The antibody Fv covered a surface of a Rieske domain-containing protein from Sulfolobaceae that centred on an N-terminal strand and the turn after it, flanked by neighbouring loops and strands.

Target sequence: MLTFTQINGYPVMVYNKDGINYYWLAGCPHKKRPLNDAKVYDDKIECPFHHAVFSLISGELLTPPKSKTPCINCKLVRIIVSNDKISFEGEPFIPQLPDKKS

Starting Fv: VH: EVQLVQSGAEVKKPGSSVKVSCKASGGTFSNFNISWVRQAPGQGLEWMGVIYPSDGTTNYAQKFQGRVTITADESTSTAYMELSSLRSEDTAVYYCARAKPLGSVLDYWGQGTLVTVSS VL: NFMLTQPHSVSESPGKTVTISCTRSSGNIERSLVQWYQQRPGSAPTTVIYENNKRPSGVPDRFSGSIDSSSNSASLTISGLKTEDEADYYCQSYDFLLNALVFGGGTKLTVL

This is the structural model for those sequences.
Amino acid sequence: MLTFTQINGYPVMVYNKDGINYYWLAGCPHKKRPLNDAKVYDDKIECPFHHAVFSLISGELLTPPKSKTPCINCKLVRIIVSNDKISFEGEPFIPQLPDKKS
Amino acid sequence: EVQLVQSGAEVKKPGSSVKVSCKASGGTFSNFNISWVRQAPGQGLEWMGVIYPSDGTTNYAQKFQGRVTITADESTSTAYMELSSLRSEDTAVYYCARAKPLGSVLDYWGQGTLVTVSS
Amino acid sequence: NFMLTQPHSVSESPGKTVTISCTRSSGNIERSLVQWYQQRPGSAPTTVIYENNKRPSGVPDRFSGSIDSSSNSASLTISGLKTEDEADYYCQSYDFLLNALVFGGGTKLTVL
């Protein structure tokens, strides 16, 4: 079960499996796109923009994006929540839709 | 127990500014995300923005961008909301509310500050 | 960029059960957690339900929350109504794209 929330202004997704919470930045590392409309299946998330697939357990890339632009160090940003302390495994970002007027 | 105590009611003229304070007690202030929510007479709740005291960043609702400034002073455990270029439609009760770093729940609310904007 | 729509008012007799709806206009309500606040006249809001169905300490178990994915709505249910339950009730959720909180328009509960 996947839900979306925030940690200190960063959009976060929480994946609950068998009572365990996995915390991820809610953005695709490829082009920093939002994942709120992503397909979720079999402990995986598929970015709706370029169809990269990531594990919601490990954060690792399972299927590369369908894009000419490569995805360097392509994995989900893990969020570590411990004793009210929050840290990112990697560089956090604010996901954005593609630049379009409107 | 967490408590949020706000400054007193204010009467303002159009075009001026108001600065409302919100003093927090009963917890670690740097673990508080402070939102500001207003309520016009007979109307519903309207979110204005938030400050994250951990790094001092803010996020404002688009409607208030450019007119609202939210600040915090960790040494006094006090957040502030300043609204400029006041109009009569800014007459409202202004609330501060606390959220934990994770989530979107406003679990403690201040008592509210009535700001009246009249000629 | 979504709205939360609540009925303007509901009423029910003491001892009965009332349900207040909160319908999300776009996007899936199940993808964001929903809070419910109670506001008595002249008072600040207080949380009665958080994260869809959880109660803060001190909130009676006659208050419950639920999500219905088929209608894209959340519900607050108050059983065993008491006169002190007469208040305005607001649902609230999170807008991921704006990183912002969204409130429903509010529902006035009258206990007759």

All structures and binding effects described here came from computer prediction, not from experiments. Numbering is sequential along each chain. Binder residues are marked HC (heavy chain) or LC (light chain), and unmarked residues are the target's. Each design was built on, and compared with, the best so far, called the reference.

## Design 1: HC 55

The mutation HC D55→R replaced a CDR-H2 aspartate that had no stable contact with the target. Predicted binding was improved, and this became the reference. The arginine hydrogen-bonded to the backbone of N8 and lay against N8 and Y10, probably because its longer side chain could reach the turn.

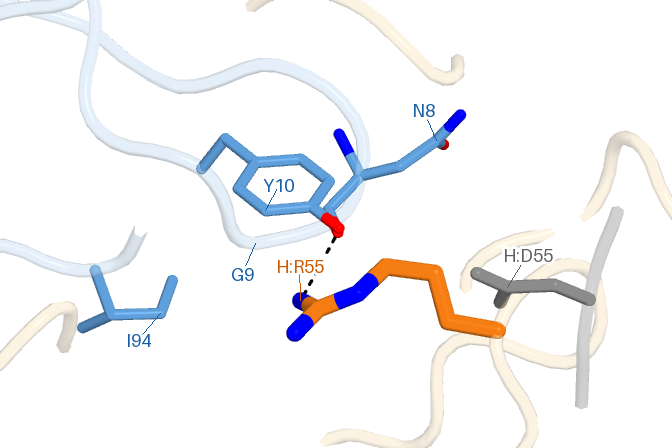
HC D55→R is shown near target N8, G9, Y10 and I94, with the old side chain gray, the new one orange and target residues blue. In every panel, a dashed line is a polar contact in that particular model; the text goes by what most predictions agree on, which may be fewer bonds.

## Design 2: LC 95 and 98

LC D95→E and LC L98→S changed CDR-L3 residues that made no lasting target contact. Computed binding went up, and both mutations were kept. Neither new residue engaged the target, so the contacts did not explain the gain.

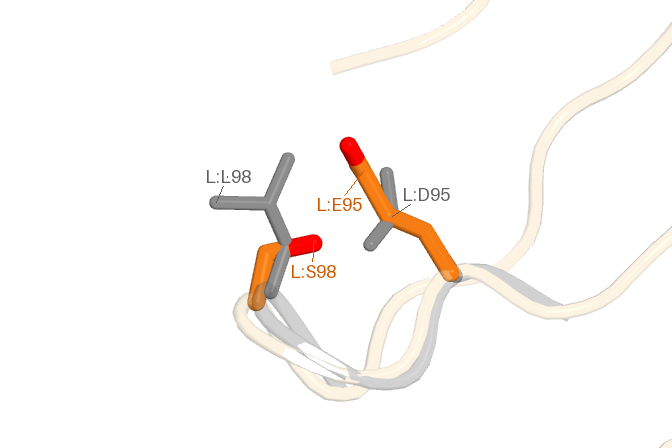
LC D95→E and LC L98→S are shown, with no target residue close enough to draw.

## Design 3: HC 33 and 52, LC 31

This design combined HC N33→H, HC Y52→L and LC R31→K. The asparagine had hydrogen-bonded to N8, and the tyrosine had covered N8 and G9. The CDR-L1 arginine had bonded to the L2 backbone and rested on F4, pairing with it backbone to backbone.

The result was a far poorer predicted binder and was dropped. The histidine contacted I7, N8 and G9, the leucine retained only N8, and the lysine traded L2 for N36. HC R55 lost its hold on N8, suggesting that reshaping the site around the turn had disturbed neighbouring contacts.

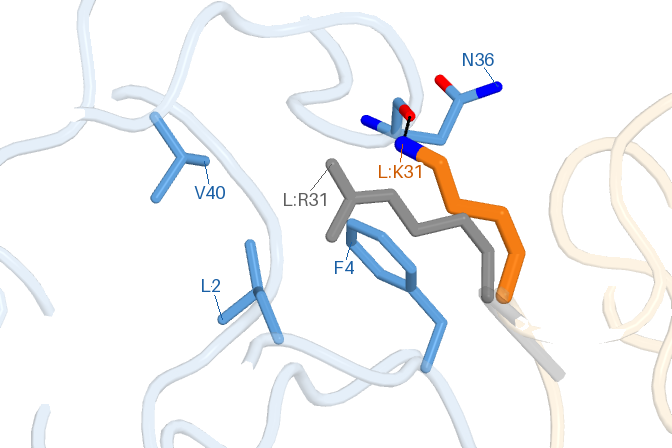
LC R31→K is shown with target L2, F4, N36 and V40.

## Design 4: HC 28

HC T28→I altered a CDR-H1 position with no steady partner on the target. Predicted binding was unchanged, and the reference stood. Isoleucine found no partner either, consistent with a position outside the interface.

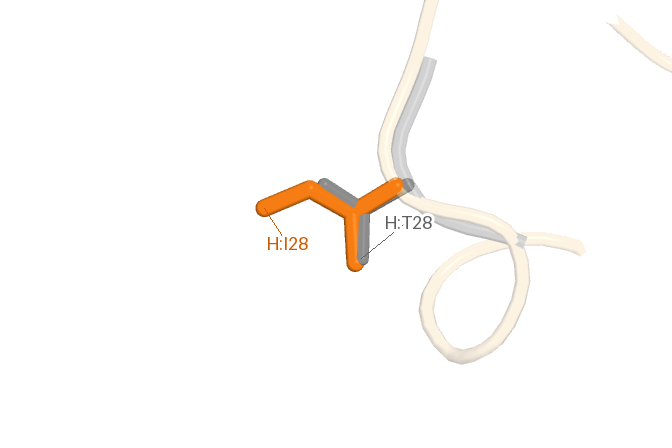
HC T28→I is shown, with no target residue within drawing range.

## Design 5: HC 101 to 103

HC P101→F, HC L102→A and HC G103→S rewrote part of CDR-H3. The proline's backbone had bonded to Q6 and N8, the leucine had touched I7, and the glycine's backbone had bonded to Q6.

Computed binding went down sharply, so none was kept. Phenylalanine settled against I7, V81, D84, K85 and I86, and alanine still met I7, but serine only grazed T5 and Q6. The backbone bonds to Q6 and N8 were gone, and the added nonpolar contact apparently could not replace them.

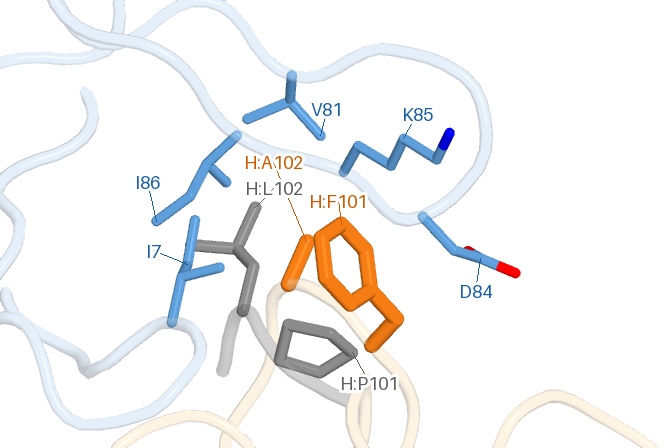
HC P101→F and HC L102→A are shown by target I7, V81, D84, K85 and I86, with the old binder laid onto the new pose.

## Design 6: HC 101 and 102, LC 31

HC P101→I, HC L102→I and LC R31→K replaced residues that had contacted Q6 and N8, I7, and L2 and F4, respectively. The design was predicted to bind worse and was set aside. HC I101 preserved the backbone bonds, HC I102 added V81, and LC K31 exchanged the L2 bond for one to N36 and a salt bridge with D37. These contacts offered no clear reason for the decline.

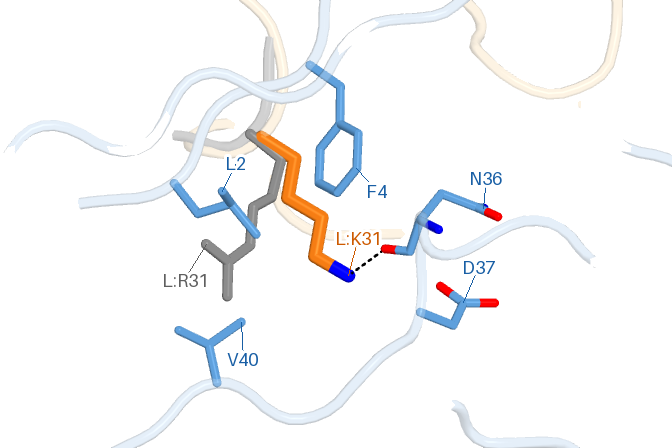
LC R31→K is shown among target L2, F4, N36, D37 and V40.

## Design 7: HC 53 and 101, LC 96

HC P53→L, HC P101→E and LC F96→M came together. HC P53 had lacked steady contacts, HC P101 had held Q6 and N8 through its backbone, and LC F96 had nestled among F4, P11, A26, P34 and N36.

This was a better predicted binder and became the reference. Glutamate kept the backbone bonds while adding packing and a hydrogen bond with N8, whose amide suits a polar partner. Methionine occupied the same largely nonpolar patch, and HC L53 remained out of contact. The extra N8 bond plausibly helped, although no mutation was tested alone.

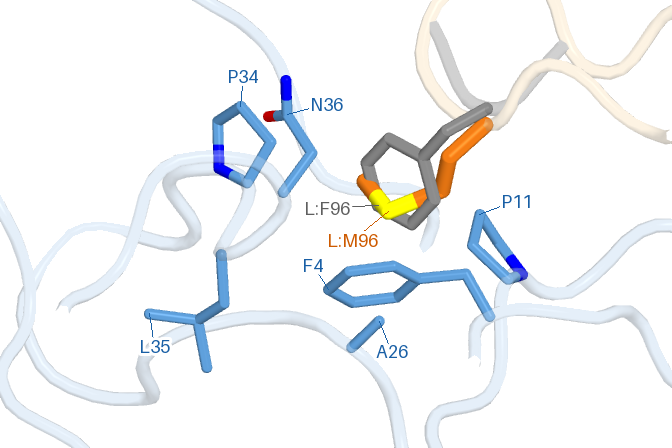
LC F96→M is shown against target F4, P11, A26, P34, L35 and N36.

## Design 8: HC 55, LC 96

HC R55→E replaced the arginine that by then bonded to both N8 and Y10, while LC M96→F restored the original residue on the patch around P11. Predicted binding was reduced, leaving the reference in place. Glutamate kept Y10 but lost N8, whereas phenylalanine touched the same residues as methionine. LC R31 also let go of L2. The N8 loss was a plausible cause, but either mutation could have contributed.

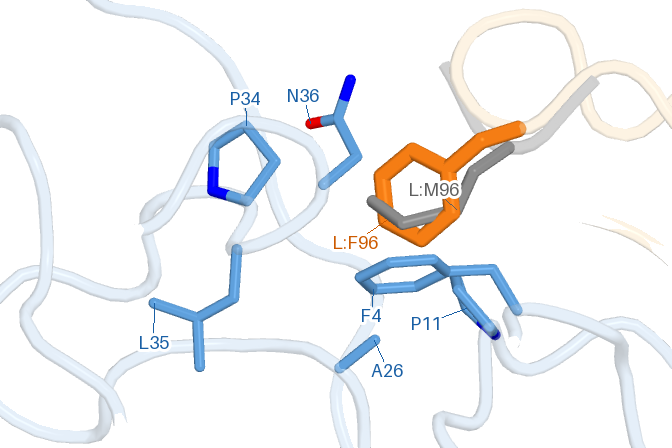
LC M96→F is shown against target F4, P11, A26, P34, L35 and N36.

## Design 9: HC 101, LC 31

HC E101→L and LC R31→K replaced the glutamate bonded to Q6 and N8 and the arginine lying along L2 and F4. Computed binding went down, and the pair was discarded. Leucine touched N8 and I86 but, of the hydrogen bonds, kept only the backbone pairing with N8. Lysine held F4 and lost L2. The missing polar contacts may have outweighed the new packing.

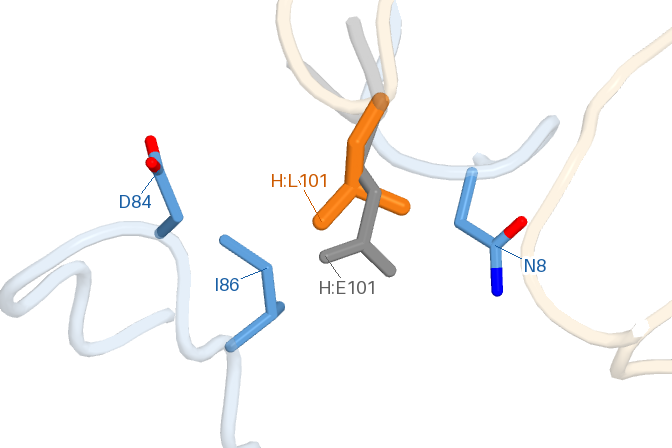
HC E101→L is shown with target N8, D84 and I86.

## Design 10: HC 101 and 103, LC 31

HC E101→T, HC G103→H and LC R31→F changed residues whose backbones had paired with N8, Q6 and F4, respectively. The design was predicted to bind far worse and was abandoned. It could not be placed reliably on the target, so its contacts were unknown. As in design 5, a side chain at HC 103 may have crowded the strand, though that was never isolated.

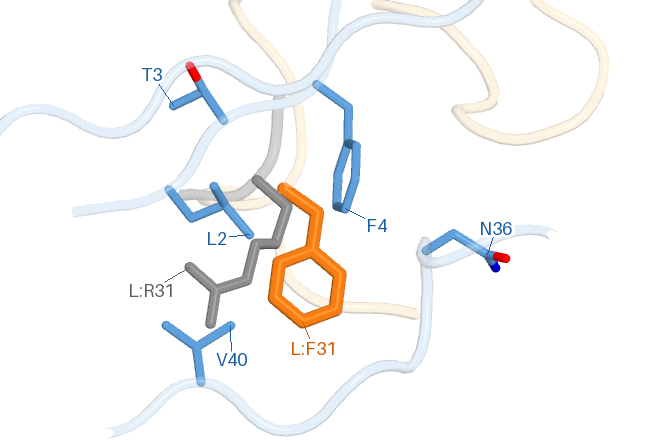
LC R31→F is shown near target L2, T3, F4, N36 and V40, with the variant laid onto the reference pose.

## Design 11: HC 55

HC R55→L alone removed the arginine that gripped N8 and Y10. The result was a poorer predicted binder, so arginine stayed. Leucine leaned on Y10 but made no hydrogen bonds and missed N8. Together with the aspartate and glutamate variants, this suggested that reaching N8 was what set arginine apart.

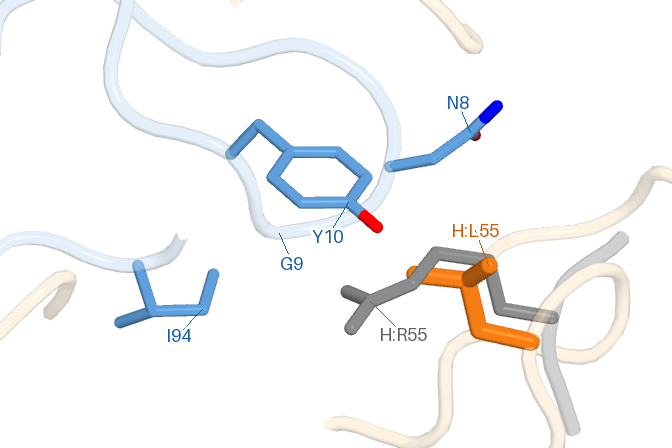
HC R55→L is shown beside target N8, G9, Y10 and I94.

## Design 12: HC 33 and 55, LC 97

HC N33→L and HC R55→N changed hydrogen-bond partners of N8, and LC L97→I changed a residue resting on P34 and N36. Predicted binding was greatly reduced, and the reference held. HC L33 had no stable contact, HC N55 only brushed N8, and HC E101 lost its bonds to Q6 and N8. LC I97 kept its neighbours and added target L97, so the damage more likely lay around N8.

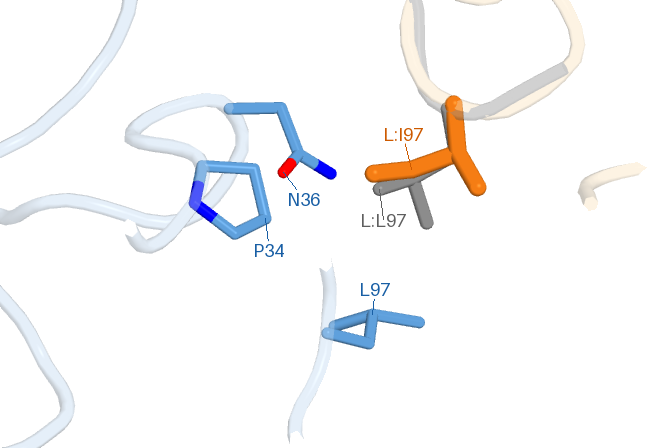
LC L97→I is shown with target P34, N36 and L97.

## Design 13: LC 31

LC R31→K, this time alone, replaced the arginine on L2 and F4. Computed binding stayed about level, and arginine was retained. Lysine lost L2 but preserved the packing and backbone pairing with F4. The L2 contact therefore seemed dispensable, which pointed to the HC mutations as the likelier problem in designs 3, 6 and 9.

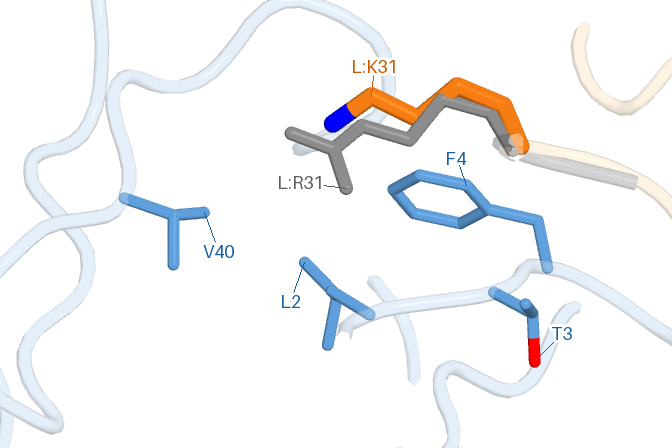
LC R31→K is shown alongside target L2, T3, F4 and V40.

## Design 14: HC 54

HC S54→N exchanged a CDR-H2 serine that hydrogen-bonded to N8. Predicted binding was essentially unchanged, and the mutation was not adopted. Asparagine also bonded to N8 and added some packing, so either small polar residue appeared adequate.

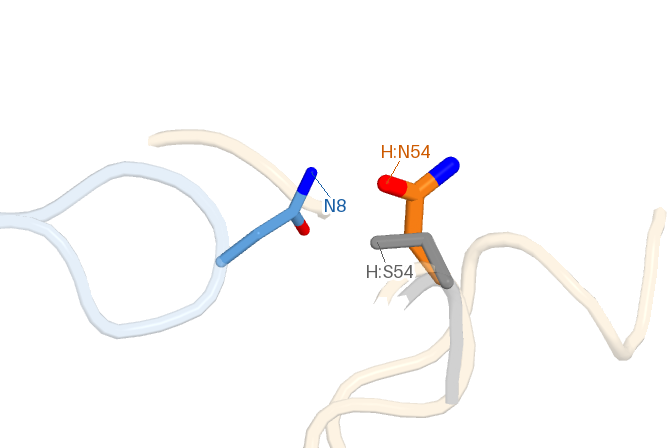
HC S54→N is shown next to target N8.

## Design 15: LC 30

LC E30→N removed a CDR-L1 charge that only skimmed L2 and T3. The design was predicted to bind about as well as the reference, which remained. Asparagine made similarly faint contact with M1, L2 and T3. LC R31 stopped leaning on L2, again suggesting that this edge mattered little.

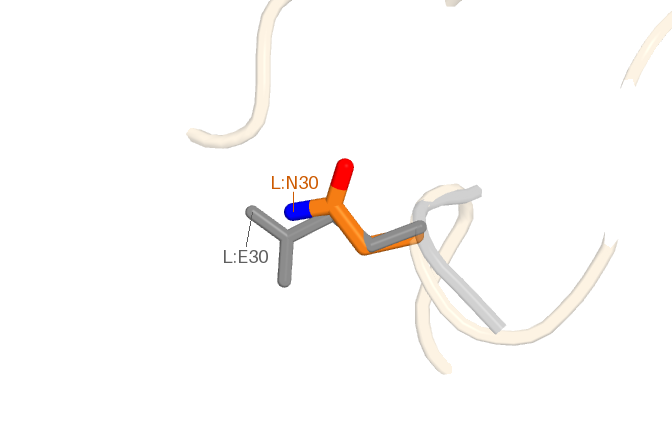
LC E30→N is shown, with no target residue near enough to include.

## Design 16: HC 52, LC 97

HC Y52→V shortened the residue covering N8 and G9, and LC L97→V shortened the one on P34 and N36. Computed binding fell steeply, and neither was kept. HC V52 still touched the turn, while LC V97 traded P34 for target L97. HC E101 and HC G103 each lost a bond to Q6, and HC E101 also lost one to N8. The larger side chains may have helped position CDR-H3, but their roles were not separated.

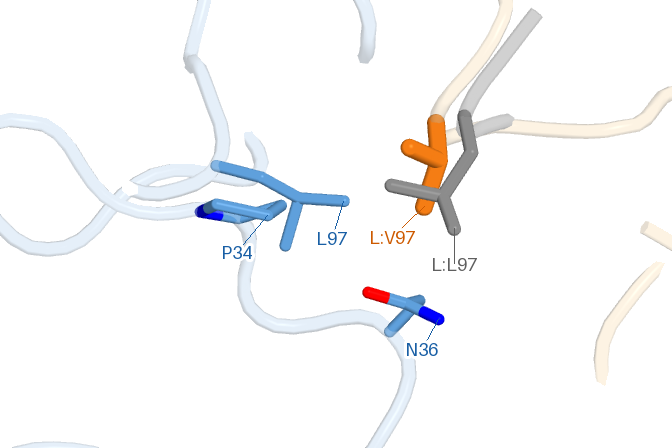
LC L97→V is shown with target P34, N36 and L97.

## What the predictions favored

Design 7 was the best overall and a far better predicted binder than the start. It carried HC P53→L, HC D55→R, HC P101→E, LC D95→E, LC F96→M and LC L98→S.

Final Fv: VH: EVQLVQSGAEVKKPGSSVKVSCKASGGTFSNFNISWVRQAPGQGLEWMGVIYLSRGTTNYAQKFQGRVTITADESTSTAYMELSSLRSEDTAVYYCARAKELGSVLDYWGQGTLVTVSS VL: NFMLTQPHSVSESPGKTVTISCTRSSGNIERSLVQWYQQRPGSAPTTVIYENNKRPSGVPDRFSGSIDSSSNSASLTISGLKTEDEADYYCQSYEMLSNALVFGGGTKLTVL

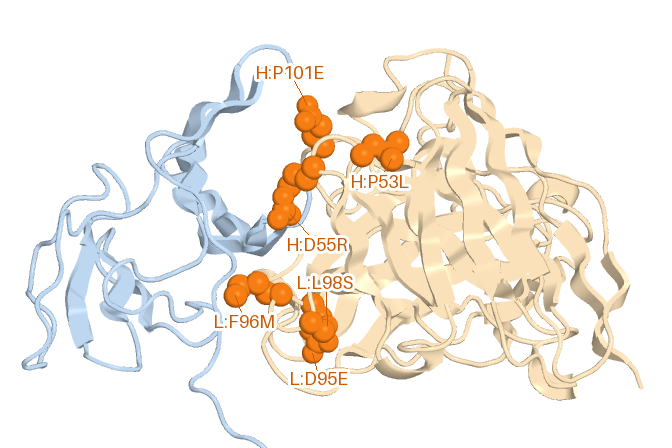
The final complex is shown with the target pale blue, the binder pale orange and side chains that differ from the start as orange spheres.

The predictions favored backbone pairing along the target's strand and turn, from LC 31 to F4, HC 103 to Q6 and HC 101 to N8. Around N8 they favored hydrogen-bonding side chains: asparagine at HC 33, serine or asparagine at HC 54, glutamate at HC 101 and, most clearly, a long arginine at HC 55 that also reached Y10.

The preferred packing came from an aromatic HC Y52 over the turn, HC L102 on I7 and V81, and nonpolar LC M96 and LC L97 around P34. LC Y94, never varied, lay along the strand, and LC 31 accepted arginine or lysine. The predictions disfavored combinations that put nonpolar residues in place of N8's polar partners, gave HC G103 a side chain or shrank HC Y52. New contacts elsewhere did not rescue predicted binding when the bonds to Q6 and N8 were lost.